# Reshaping a nanobody against FlgN

Our target was FlgN, a bacterial flagellar protein, and our binder was a nanobody of 113 residues.

The target sequence: MFWGLVVVTLQALLSDLFELLRYELDKYYELLKILYAERDLLVKREIKELEELIKDEESTIQKIQKIEITRDALLTRLATEEGLVDQSLNATTITSLADEPLKSDYQRLFQRVERVKREFEFINDTNKSLLESEQEYASFLVDEVMRIDEPGDTYQDDGHVRSPEGKGMFDHRI

The starting nanobody: QVQLQESGGGLVQAGGSLRLSCAASGNTFIPLTMGWYRQAPGKEREFVAAIRFGGITNYADSVKGRFTISRDNAKNTVYLQMNSLKPEDTAVYYCASDYGKYWGQGTQVTVSS

Here is the predicted structure of the unmutated complex.
């Protein structure tokens, strides 16, 4: 015996997908805020604050990954029910399947998705470059300490620097 | 591989209220539907209420107006607020997700007259 006494219509699935995408976009906005804060901490070399921020970053990425898995499963279901085998649904196809007012809501949502994708790419590339510069700077400082036998005004103990790992990627299917 | 954990059951007098909670864990995806079924001794399990990810709700006729289902998608948790309880609401209440694919162990609700 299953729950399946409730018929799930195409528009109901599209409504579920819309709410899931909105939730995913909200998590990406949270991630963007974290990535901009990460940029600022990298510039300032504030390692303790960076370590705490990385925990929030990892937590947010894990939530996005669960949403992506769920979204992909829902898209596969939609594709199957619409006879779109081996096709990933794109923004245009999803929008065309929706009735008003959901269609207009999808149009606005996908415009926001495009802005977030570009901004995420920008800040992610920026932070990668800053991290690489930090690694080069730390290497330079070690070389200077090895050449200078007395600890002095040219040596700084900045602690350990760790590369942030596992930054989420926006799924190209949407 | 989804674990559903109910809580909030107990003994209450007729006319009273209880709030049940069910938290989903161990899932690699977000449950799109969550809901409640109940089973009284010697009876078949019956539908009580369900809620979809976007907030659309369905209720059994026997509980409409008395029970309210809600969910917190950030916590993967569903709630059942049960008001104006009657002795016939006495049952084991089961949390279910994803159209009944996953089930909790149940929590006892007993309504005394």
């Amino acid at each position: 015996m299953f729950w399946g006494l409730v018929v799930v219509t195409l528009q109901a699935l599209l409504s579920d997908l819309f709410e899931l995408l909105r939730y995913e976009l909200d998590k990406y906005y949270e991630l963007l805020k974290i990535l901009y804060a990460e940029r600022d901490l990298l510039v300032k070399r504030e390692i303790k604050e960076l370590e705490e921020l990385i925990k929030d970053e990892e937590s947010t990425i894990q939530k996005i990954q669960k949403i992506e898995i769920t979204r992909d499963a829902l898209l596969t279901r939609l594709a199957t029910e619409e006879g779109l085998v081996d096709q990933s649904l794109n923004a245009t196809t999803i929008t065309s399947l929706a009735d008003e007012p959901l269609k207009s809501d999808y149009q606005r949502l996908f415009q926001r998705v495009e802005r977030v994708k570009r901004e995420f790419e920008f800040i992610n590339d920026t932070n990668k470059s800053l991290l690489e510069s930090e690694q080069e700077y730390a290497s330079f400082l070690v070389d200077e300490v090895m050449r200078i036998d007395e600890p002095g005004d040219t040596y700084q103990d900045d602690g350990h620097v760790r590369s942030p790992e596992g930054k989420g990627m926006f799924d190209h299917r949407i | 591989q989804v674990q559903l954990q109910e809580s909030g059951g107990g003994l209450v007098q007729a006319g009273g209220s209880l709030r049940l909670s069910c938290a989903a864990s161990g899932n690699t995806f977000i449950p799109l539907t969550m809901g409640w079924y109940r089973q009284a001794p010697g009876k078949e399990r019956e539908f009580v209420a369900a809620i979809r990810f976007g907030g659309i709700t369905n209720y059994a006729d026997s509980v409409k107006g008395r029970f309210t289902i809600s969910r917190d998608n950030a916590k993967n948790t569903v709630y059942l607020q049960m008001n104006s309880l009657k002795p016939e609401d006495t049952a084991v209440y089961y949390c279910a997700s994803d159209y009944g694919k996953y089930w909790g162990q149940g929590t006892q609700v007993t309504v005394s007259s």

The site on FlgN combined an N-terminal loop, including Trp3 to Val8, with a helical surface spanning Ala12 to Tyr23 and Lys66 to Arg77. Numbering ran sequentially along each chain, without an antibody scheme.

Every structure and outcome here came from a prediction model, so real binding may differ. At each step, a script made swaps in the best design so far, the current lead.

## Step 1: p.Ala50Gly

We began in the nanobody's CDR2, where Ala50 rested against the target's Trp3. Edited by p.Ala50Gly, the binder was predicted to hold the target about as strongly, and the starting design remained the lead.

Glycine made no steady contact, but framework Phe47 now met Trp3, perhaps compensating for the missing methyl group.

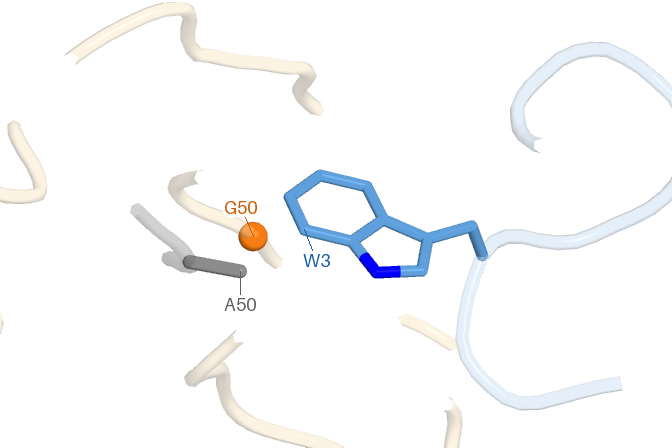
Here is p.Ala50Gly beside target Trp3, with the old side chain gray, the new one orange and target residues blue. Dashes in these pictures mark polar contacts in a single prediction; the text goes by what most predictions agree on, which may be fewer bonds.

## Step 2: p.Ile30His/p.Ala50Leu/p.Asn58Met

Ile30, in CDR1, lay against the target's Tyr23, Lys66, Ile67 and Thr70, its backbone hydrogen-bonding to Thr70. In CDR2, Ala50 touched Trp3 and Asn58 grazed Val6. Given these swaps, the model expected greatly diminished binding.

It could not place the nanobody with confidence. A polar histidine may have suited Ile30's largely greasy surroundings poorly, though any of the swaps could have contributed.

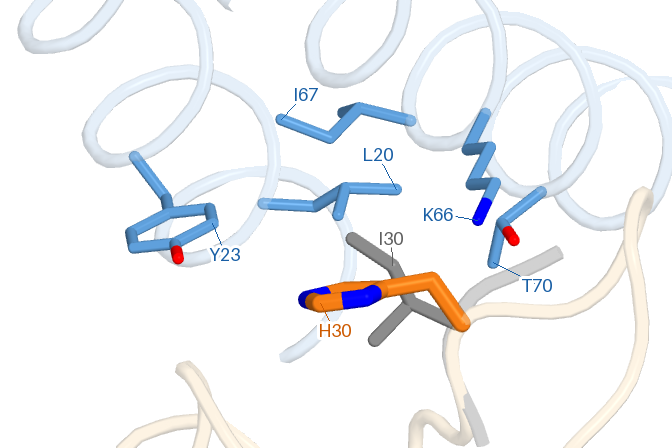
This view shows p.Ile30His with target Leu20, Tyr23, Lys66, Ile67 and Thr70.

## Step 3: p.Ile30Phe

Now Ile30 alone was changed, at that same patch around the target's Tyr23 and Ile67. When assessed, p.Ile30Phe underperformed the current lead in predicted binding.

No reliable pose emerged. Phenylalanine is hydrophobic too, so shape probably mattered: a flat ring may not fit where a compact, branched chain did.

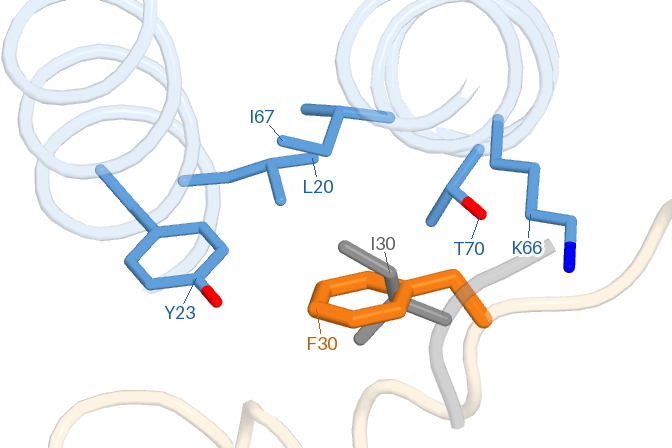
Here is p.Ile30Phe among target Leu20, Tyr23, Lys66, Ile67 and Thr70.

## Step 4: p.Thr33Val

Thr33, in CDR1, had no lasting contact with FlgN. We would have expected the p.Thr33Val variant, from its model, to bind more tightly, and it became the lead.

Val33 settled against the target's Trp3. Valine has a methyl where threonine has a hydroxyl, which likely suited the indole ring better. The binder's Arg52 also gained a hydrogen bond to the backbone of Val7, and Asn58 reached Leu5.

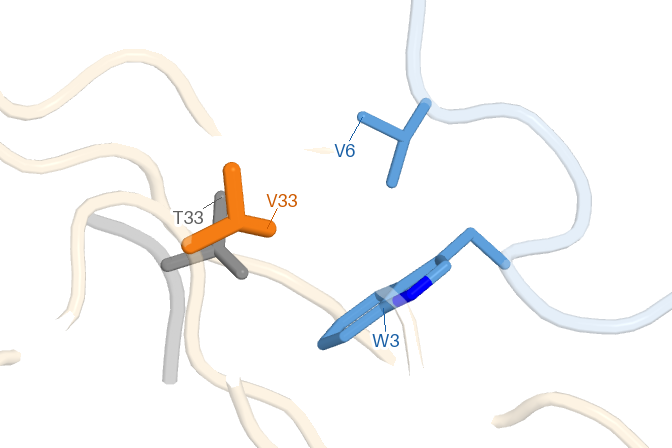
This is p.Thr33Val near target Trp3 and Val6.

## Step 5: p.Phe29Gly/p.Asn58Glu/p.Lys101Asn

In this new lead, CDR1's Phe29 only brushed the target's Lys66, Ile69 and Thr70. Asn58 touched Leu5 and Val6 and hydrogen-bonded to Leu5's backbone, while CDR3's Lys101 held nothing steadily. So edited, the binder was predicted to bind more strongly, and all three swaps were carried forward.

Gly29 remained marginal, Glu58 merely grazed Leu5, and Asn101 stayed free. The contacts did not explain the gain, and no single swap could be credited.

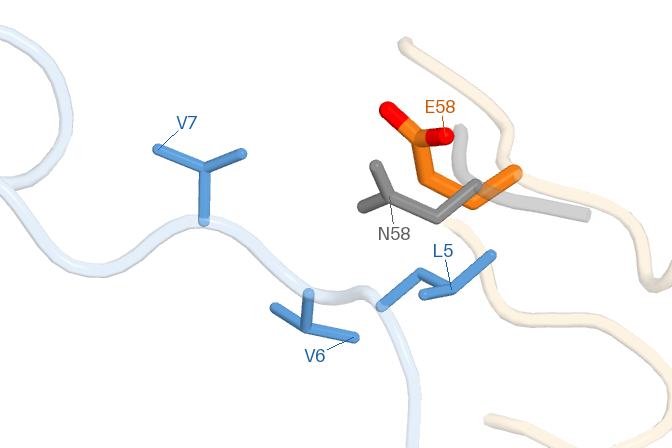
Here we see p.Asn58Glu beside target Leu5, Val6 and Val7.

## Step 6: p.Thr28Gly

Thr28, in CDR1, skimmed the target's Lys66 and Ile69. Given p.Thr28Gly, the model expected improved binding, and this variant took the lead.

The backbone of Gly28 hydrogen-bonded to Lys66, and the binder's Ile30 gained contact with Leu20. Glycine allows backbone angles that threonine resists, so the loop could plausibly nestle closer to the helices.

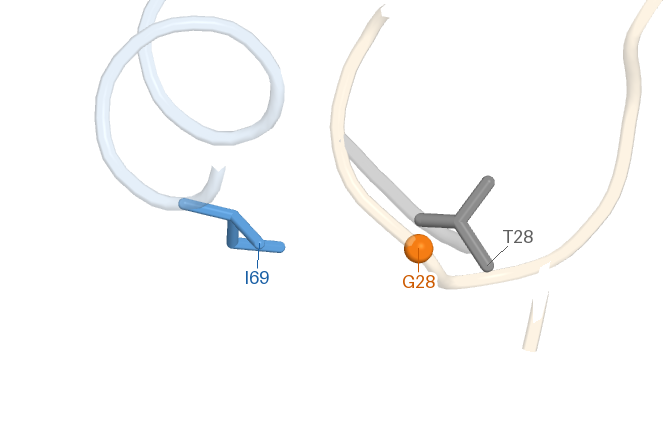
This view shows p.Thr28Gly near target Ile69.

## Step 7: p.Arg52Val/p.Phe53Leu/p.Tyr99Lys

In CDR2, Arg52 formed a salt bridge with the target's Asp16 and bonded to Val7's backbone, while Phe53 covered Glu19, Leu20 and Tyr23. CDR3's Tyr99 touched Trp3, Val8 and Arg77 and hydrogen-bonded to Asp16. On assessment, the variant fell far below the current lead in predicted binding.

The model found no convincing placement. Removing two aromatic rings along with the polar partners of Asp16 probably cost too much at once.

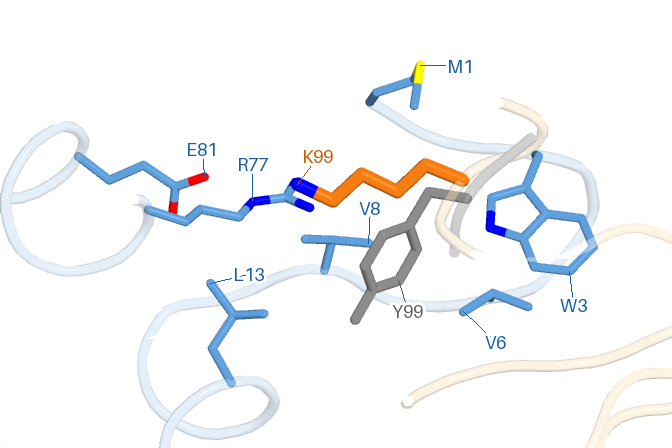
Here p.Tyr99Lys is laid onto the earlier pose, near target Trp3, Val8, Leu13 and Arg77.

## Step 8: p.Asn27Phe/p.Phe53Lys/p.Gly100Trp

CDR1's Asn27 lightly touched the target's Lys66 and Ile69, Phe53 covered the Leu20 patch, and CDR3's Gly100 grazed Trp3. We would have expected this variant to bind far more weakly than the current lead.

Its pose was too uncertain to read. Lysine may have been a poor substitute for a ring against Leu20 and Tyr23, or the bulky newcomers may have crowded the interface.

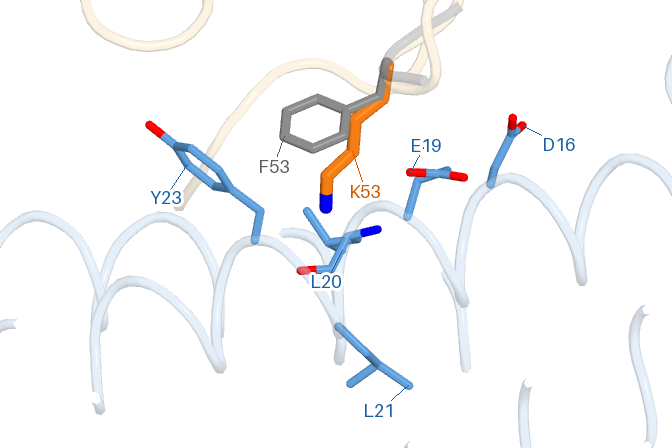
Here p.Phe53Lys is laid onto the earlier pose, near target Asp16, Glu19, Leu20 and Tyr23.

## Step 9: p.Leu32Asn/p.Val33Leu/p.Phe53Leu

CDR1's Leu32 sat against the target's Asp16, Thr70 and Leu74, Val33 against Trp3, and Phe53 against Glu19, Leu20 and Tyr23. With these swaps, the binder was predicted to bind much less strongly.

Asn32 hardly reached its partners, Leu33 traded Trp3 for Val6, and Leu53 kept only Leu20. Packing thinned at several places, suggesting that both hydrophobicity and fit counted.

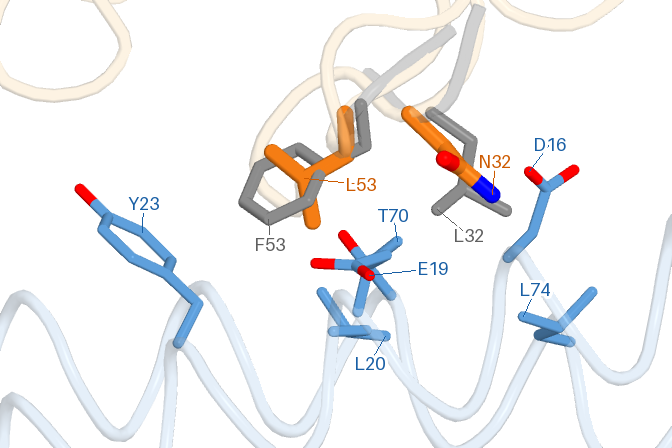
This view shows p.Leu32Asn and p.Phe53Leu with target Asp16, Leu20, Tyr23, Thr70 and Leu74.

## Step 10: p.Tyr99Ser

The binder's Tyr99 spanned the target's Trp3, Val8 and Arg77 and hydrogen-bonded to Asp16. Given p.Tyr99Ser, the model expected diminished binding.

Ser99 only brushed Trp3 and Gly4, and Gly28's bond to Lys66 also disappeared. Serine kept a hydroxyl, but apparently lacked the reach and surface to link the target's loop with its helices.

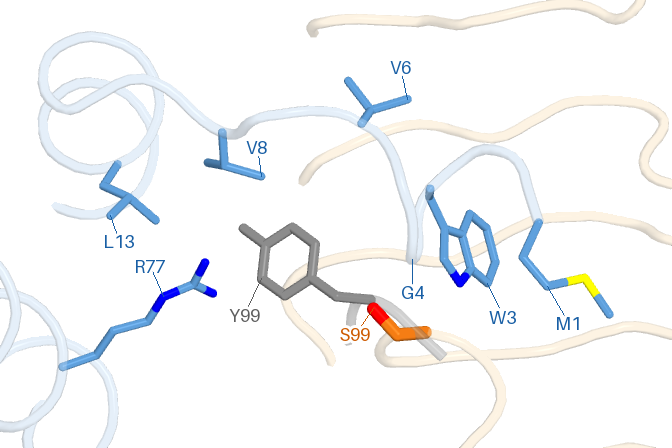
Here is p.Tyr99Ser with target Trp3, Gly4, Val8 and Arg77.

## Step 11: p.Gly35Ser/p.Arg52Ser/p.Phe53Asn

CDR1's Gly35 grazed the target's Trp3, Arg52 held Asp16 and Val7, and Phe53 lay over Leu20 and its neighbors. When assessed, the variant badly underperformed the current lead in predicted binding.

No trustworthy pose was found. Short polar side chains presumably could replace neither the salt bridge nor the aromatic surface, although their effects were not separated.

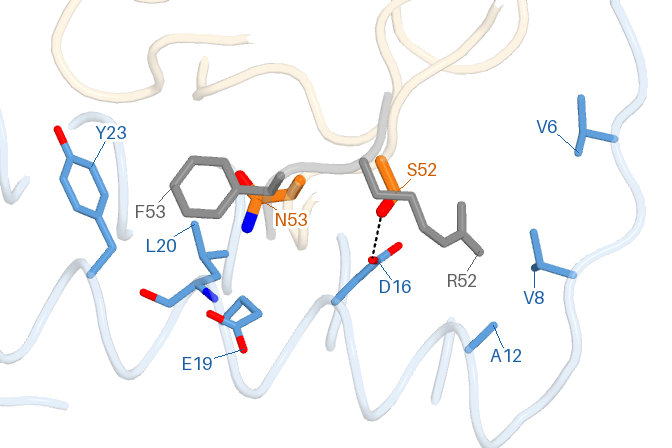
This is p.Arg52Ser and p.Phe53Asn near target Asp16, Glu19, Leu20 and Tyr23.

## Step 12: p.Gly29Arg/p.Gly35Asn/p.Gly100Tyr

These binder glycines had only glancing contacts: Gly29 with the target's Lys66, Ile69 and Thr70, and the others with Trp3. We would have expected the variant to bind more weakly than the current lead.

The pose shifted. Arg29 met Thr70 and Ala73, Asn35 held nothing, and Tyr100 skimmed Thr70. Meanwhile Ile30 lost Leu20 and Tyr23, so the added bulk may have displaced better packing.

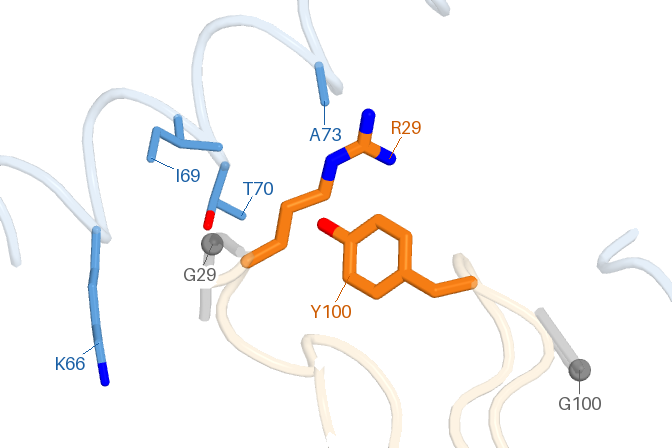
Here are p.Gly29Arg and p.Gly100Tyr with target Lys66, Ile69, Thr70 and Ala73.

## Step 13: p.Gly26Pro/p.Ala50Gly/p.Tyr99Trp

In CDR1, Gly26's backbone bonded to the target's Lys66. Ala50 now just grazed Val6, and Tyr99 linked Trp3, Val8, Asp16 and Arg77. Edited this way, the binder was predicted to bind less strongly.

Pro26 preserved its bond, though neighboring Gly28 lost its own, and Gly50 made no steady contact. Trp99 retained only Arg77. Since p.Ala50Gly had been neutral in the starting design, the other swaps were likelier causes.

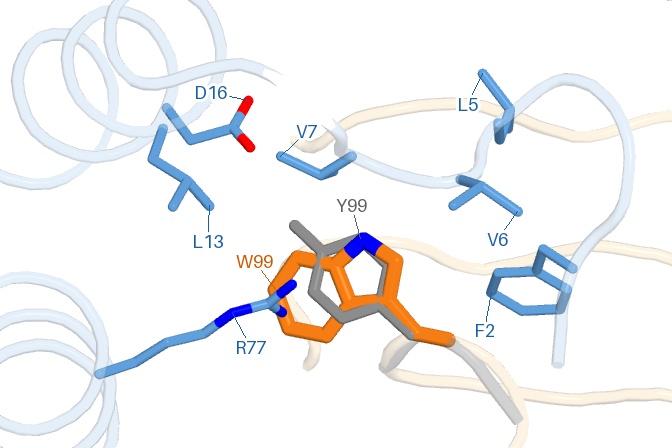
This view shows p.Tyr99Trp with target Val6, Leu13, Asp16 and Arg77.

## Step 14: p.Leu32Ile/p.Phe53Ser/p.Gly100Glu

The binder's Leu32 touched the target's Asp16, Thr70 and Leu74, Phe53 covered the Leu20 patch, and Gly100 skimmed Trp3. Given these swaps, the model expected sharply diminished binding.

Ile32 exchanged Leu74 for Leu20, and Ser53 lost hold of the target. Glu100 hydrogen-bonded to Thr70 and the binder's Asp98 formed a salt bridge with Arg77, but these polar gains apparently could not offset the losses.

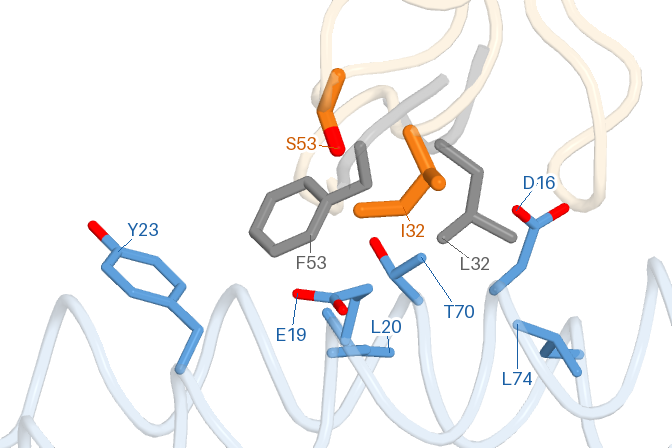
Here are p.Leu32Ile and p.Phe53Ser near target Asp16, Leu20, Tyr23, Thr70 and Leu74.

## Step 15: p.Arg52His

The binder's Arg52 paired with the target's Asp16 while bonding to Val7's backbone. On assessment, p.Arg52His underperformed the current lead in predicted binding.

His52 still touched and hydrogen-bonded to Asp16, but the salt bridge and the Val7 bond were gone. Histidine is shorter and mostly uncharged, so both reach and charge probably mattered.

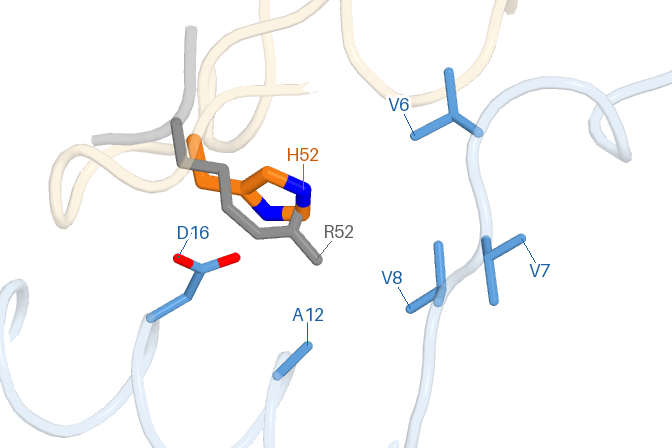
This is p.Arg52His with target Val7, Ala12 and Asp16.

## Step 16: p.Gly28Leu/p.Asp98Trp/p.Asn101Ile

Gly28's backbone bonded to the target's Lys66. In CDR3, Asp98 brushed Trp3 and Asn101 had no steady partner. We would have expected this variant to bind more weakly than the current lead.

Trp98 met Trp3, Leu13 and Arg77, and Ile101 also reached Trp3. Yet positions 26 and 28 both lost their bonds to Lys66. Loosening CDR1 may have outweighed the new hydrophobic contacts.

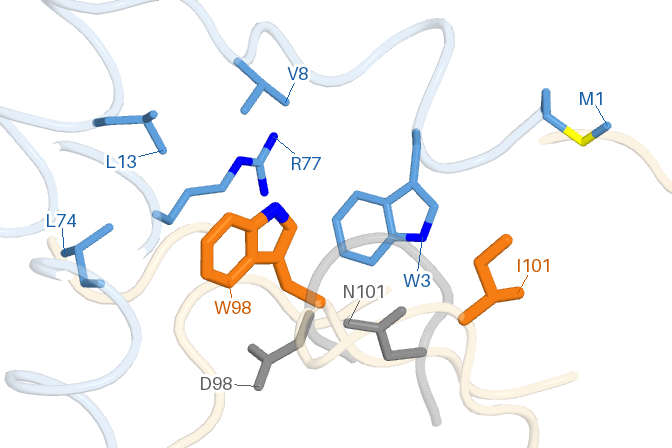
Here are p.Asp98Trp and p.Asn101Ile near target Trp3, Leu13 and Arg77.

## Step 17: p.Phe53Gly

Here the binder's Phe53, lying across the target's Glu19, Leu20 and Tyr23, was changed alone. Edited by p.Phe53Gly, the binder was predicted to bind less strongly.

Gly53 made no lasting contact, and Leu32 lost Thr70 and Leu74, although Tyr99 found additional partners. The ring seemed both to supply packing and to help seat the neighboring loop.

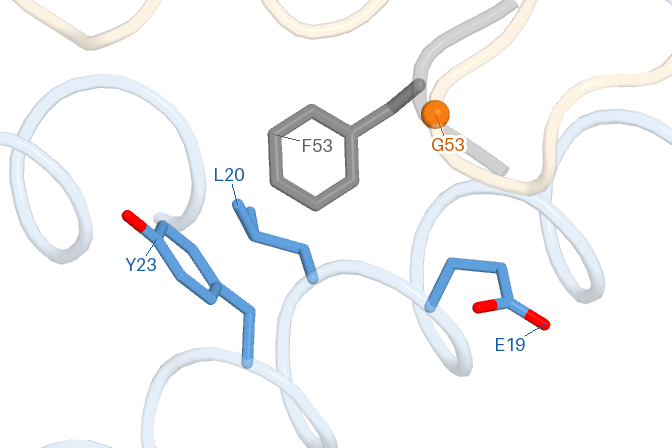
This view shows p.Phe53Gly beside target Glu19, Leu20 and Tyr23.

## What FlgN asked of a binder

The best design came from step 6 and carried p.Thr28Gly/p.Phe29Gly/p.Thr33Val/p.Asn58Glu/p.Lys101Asn. Its predicted binding was far better than the starting design's, with moderate confidence in the interface.

Its sequence: QVQLQESGGGLVQAGGSLRLSCAASGNGGIPLVMGWYRQAPGKEREFVAAIRFGGITEYADSVKGRFTISRDNAKNTVYLQMNSLKPEDTAVYYCASDYGNYWGQGTQVTVSS

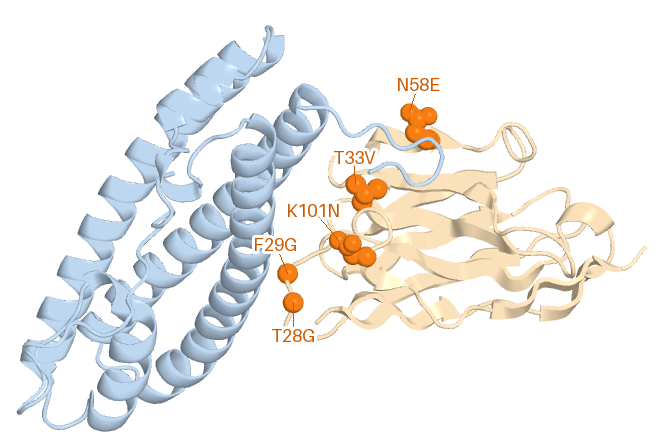
The whole final complex shows the target in pale blue, the binder in pale orange and the side chains that differ from the start as orange spheres.

Along the target's helices, the predictions favored a branched hydrophobic Ile30 and an aromatic Phe53 against Leu20 and Tyr23, with Leu32 beside Thr70 and Leu74. They also favored glycine at binder position 28, whose backbone joined Gly26's in bonding to Lys66.

At the target's loop, they favored a small nonpolar Val33 against Trp3, accompanied by Tyr37 and Ala96. Linking loop to helix, they preferred the long, positive Arg52 and the ring and hydroxyl of Tyr99, both engaging the target's Asp16.

The predictions argued against rings at position 30, shrinking Phe53 or Tyr99, and removing Arg52's charge. Combinations that added bulk at the loop glycines also fared poorly. Above all, the model favored preserving this arrangement over gaining new contacts at its expense.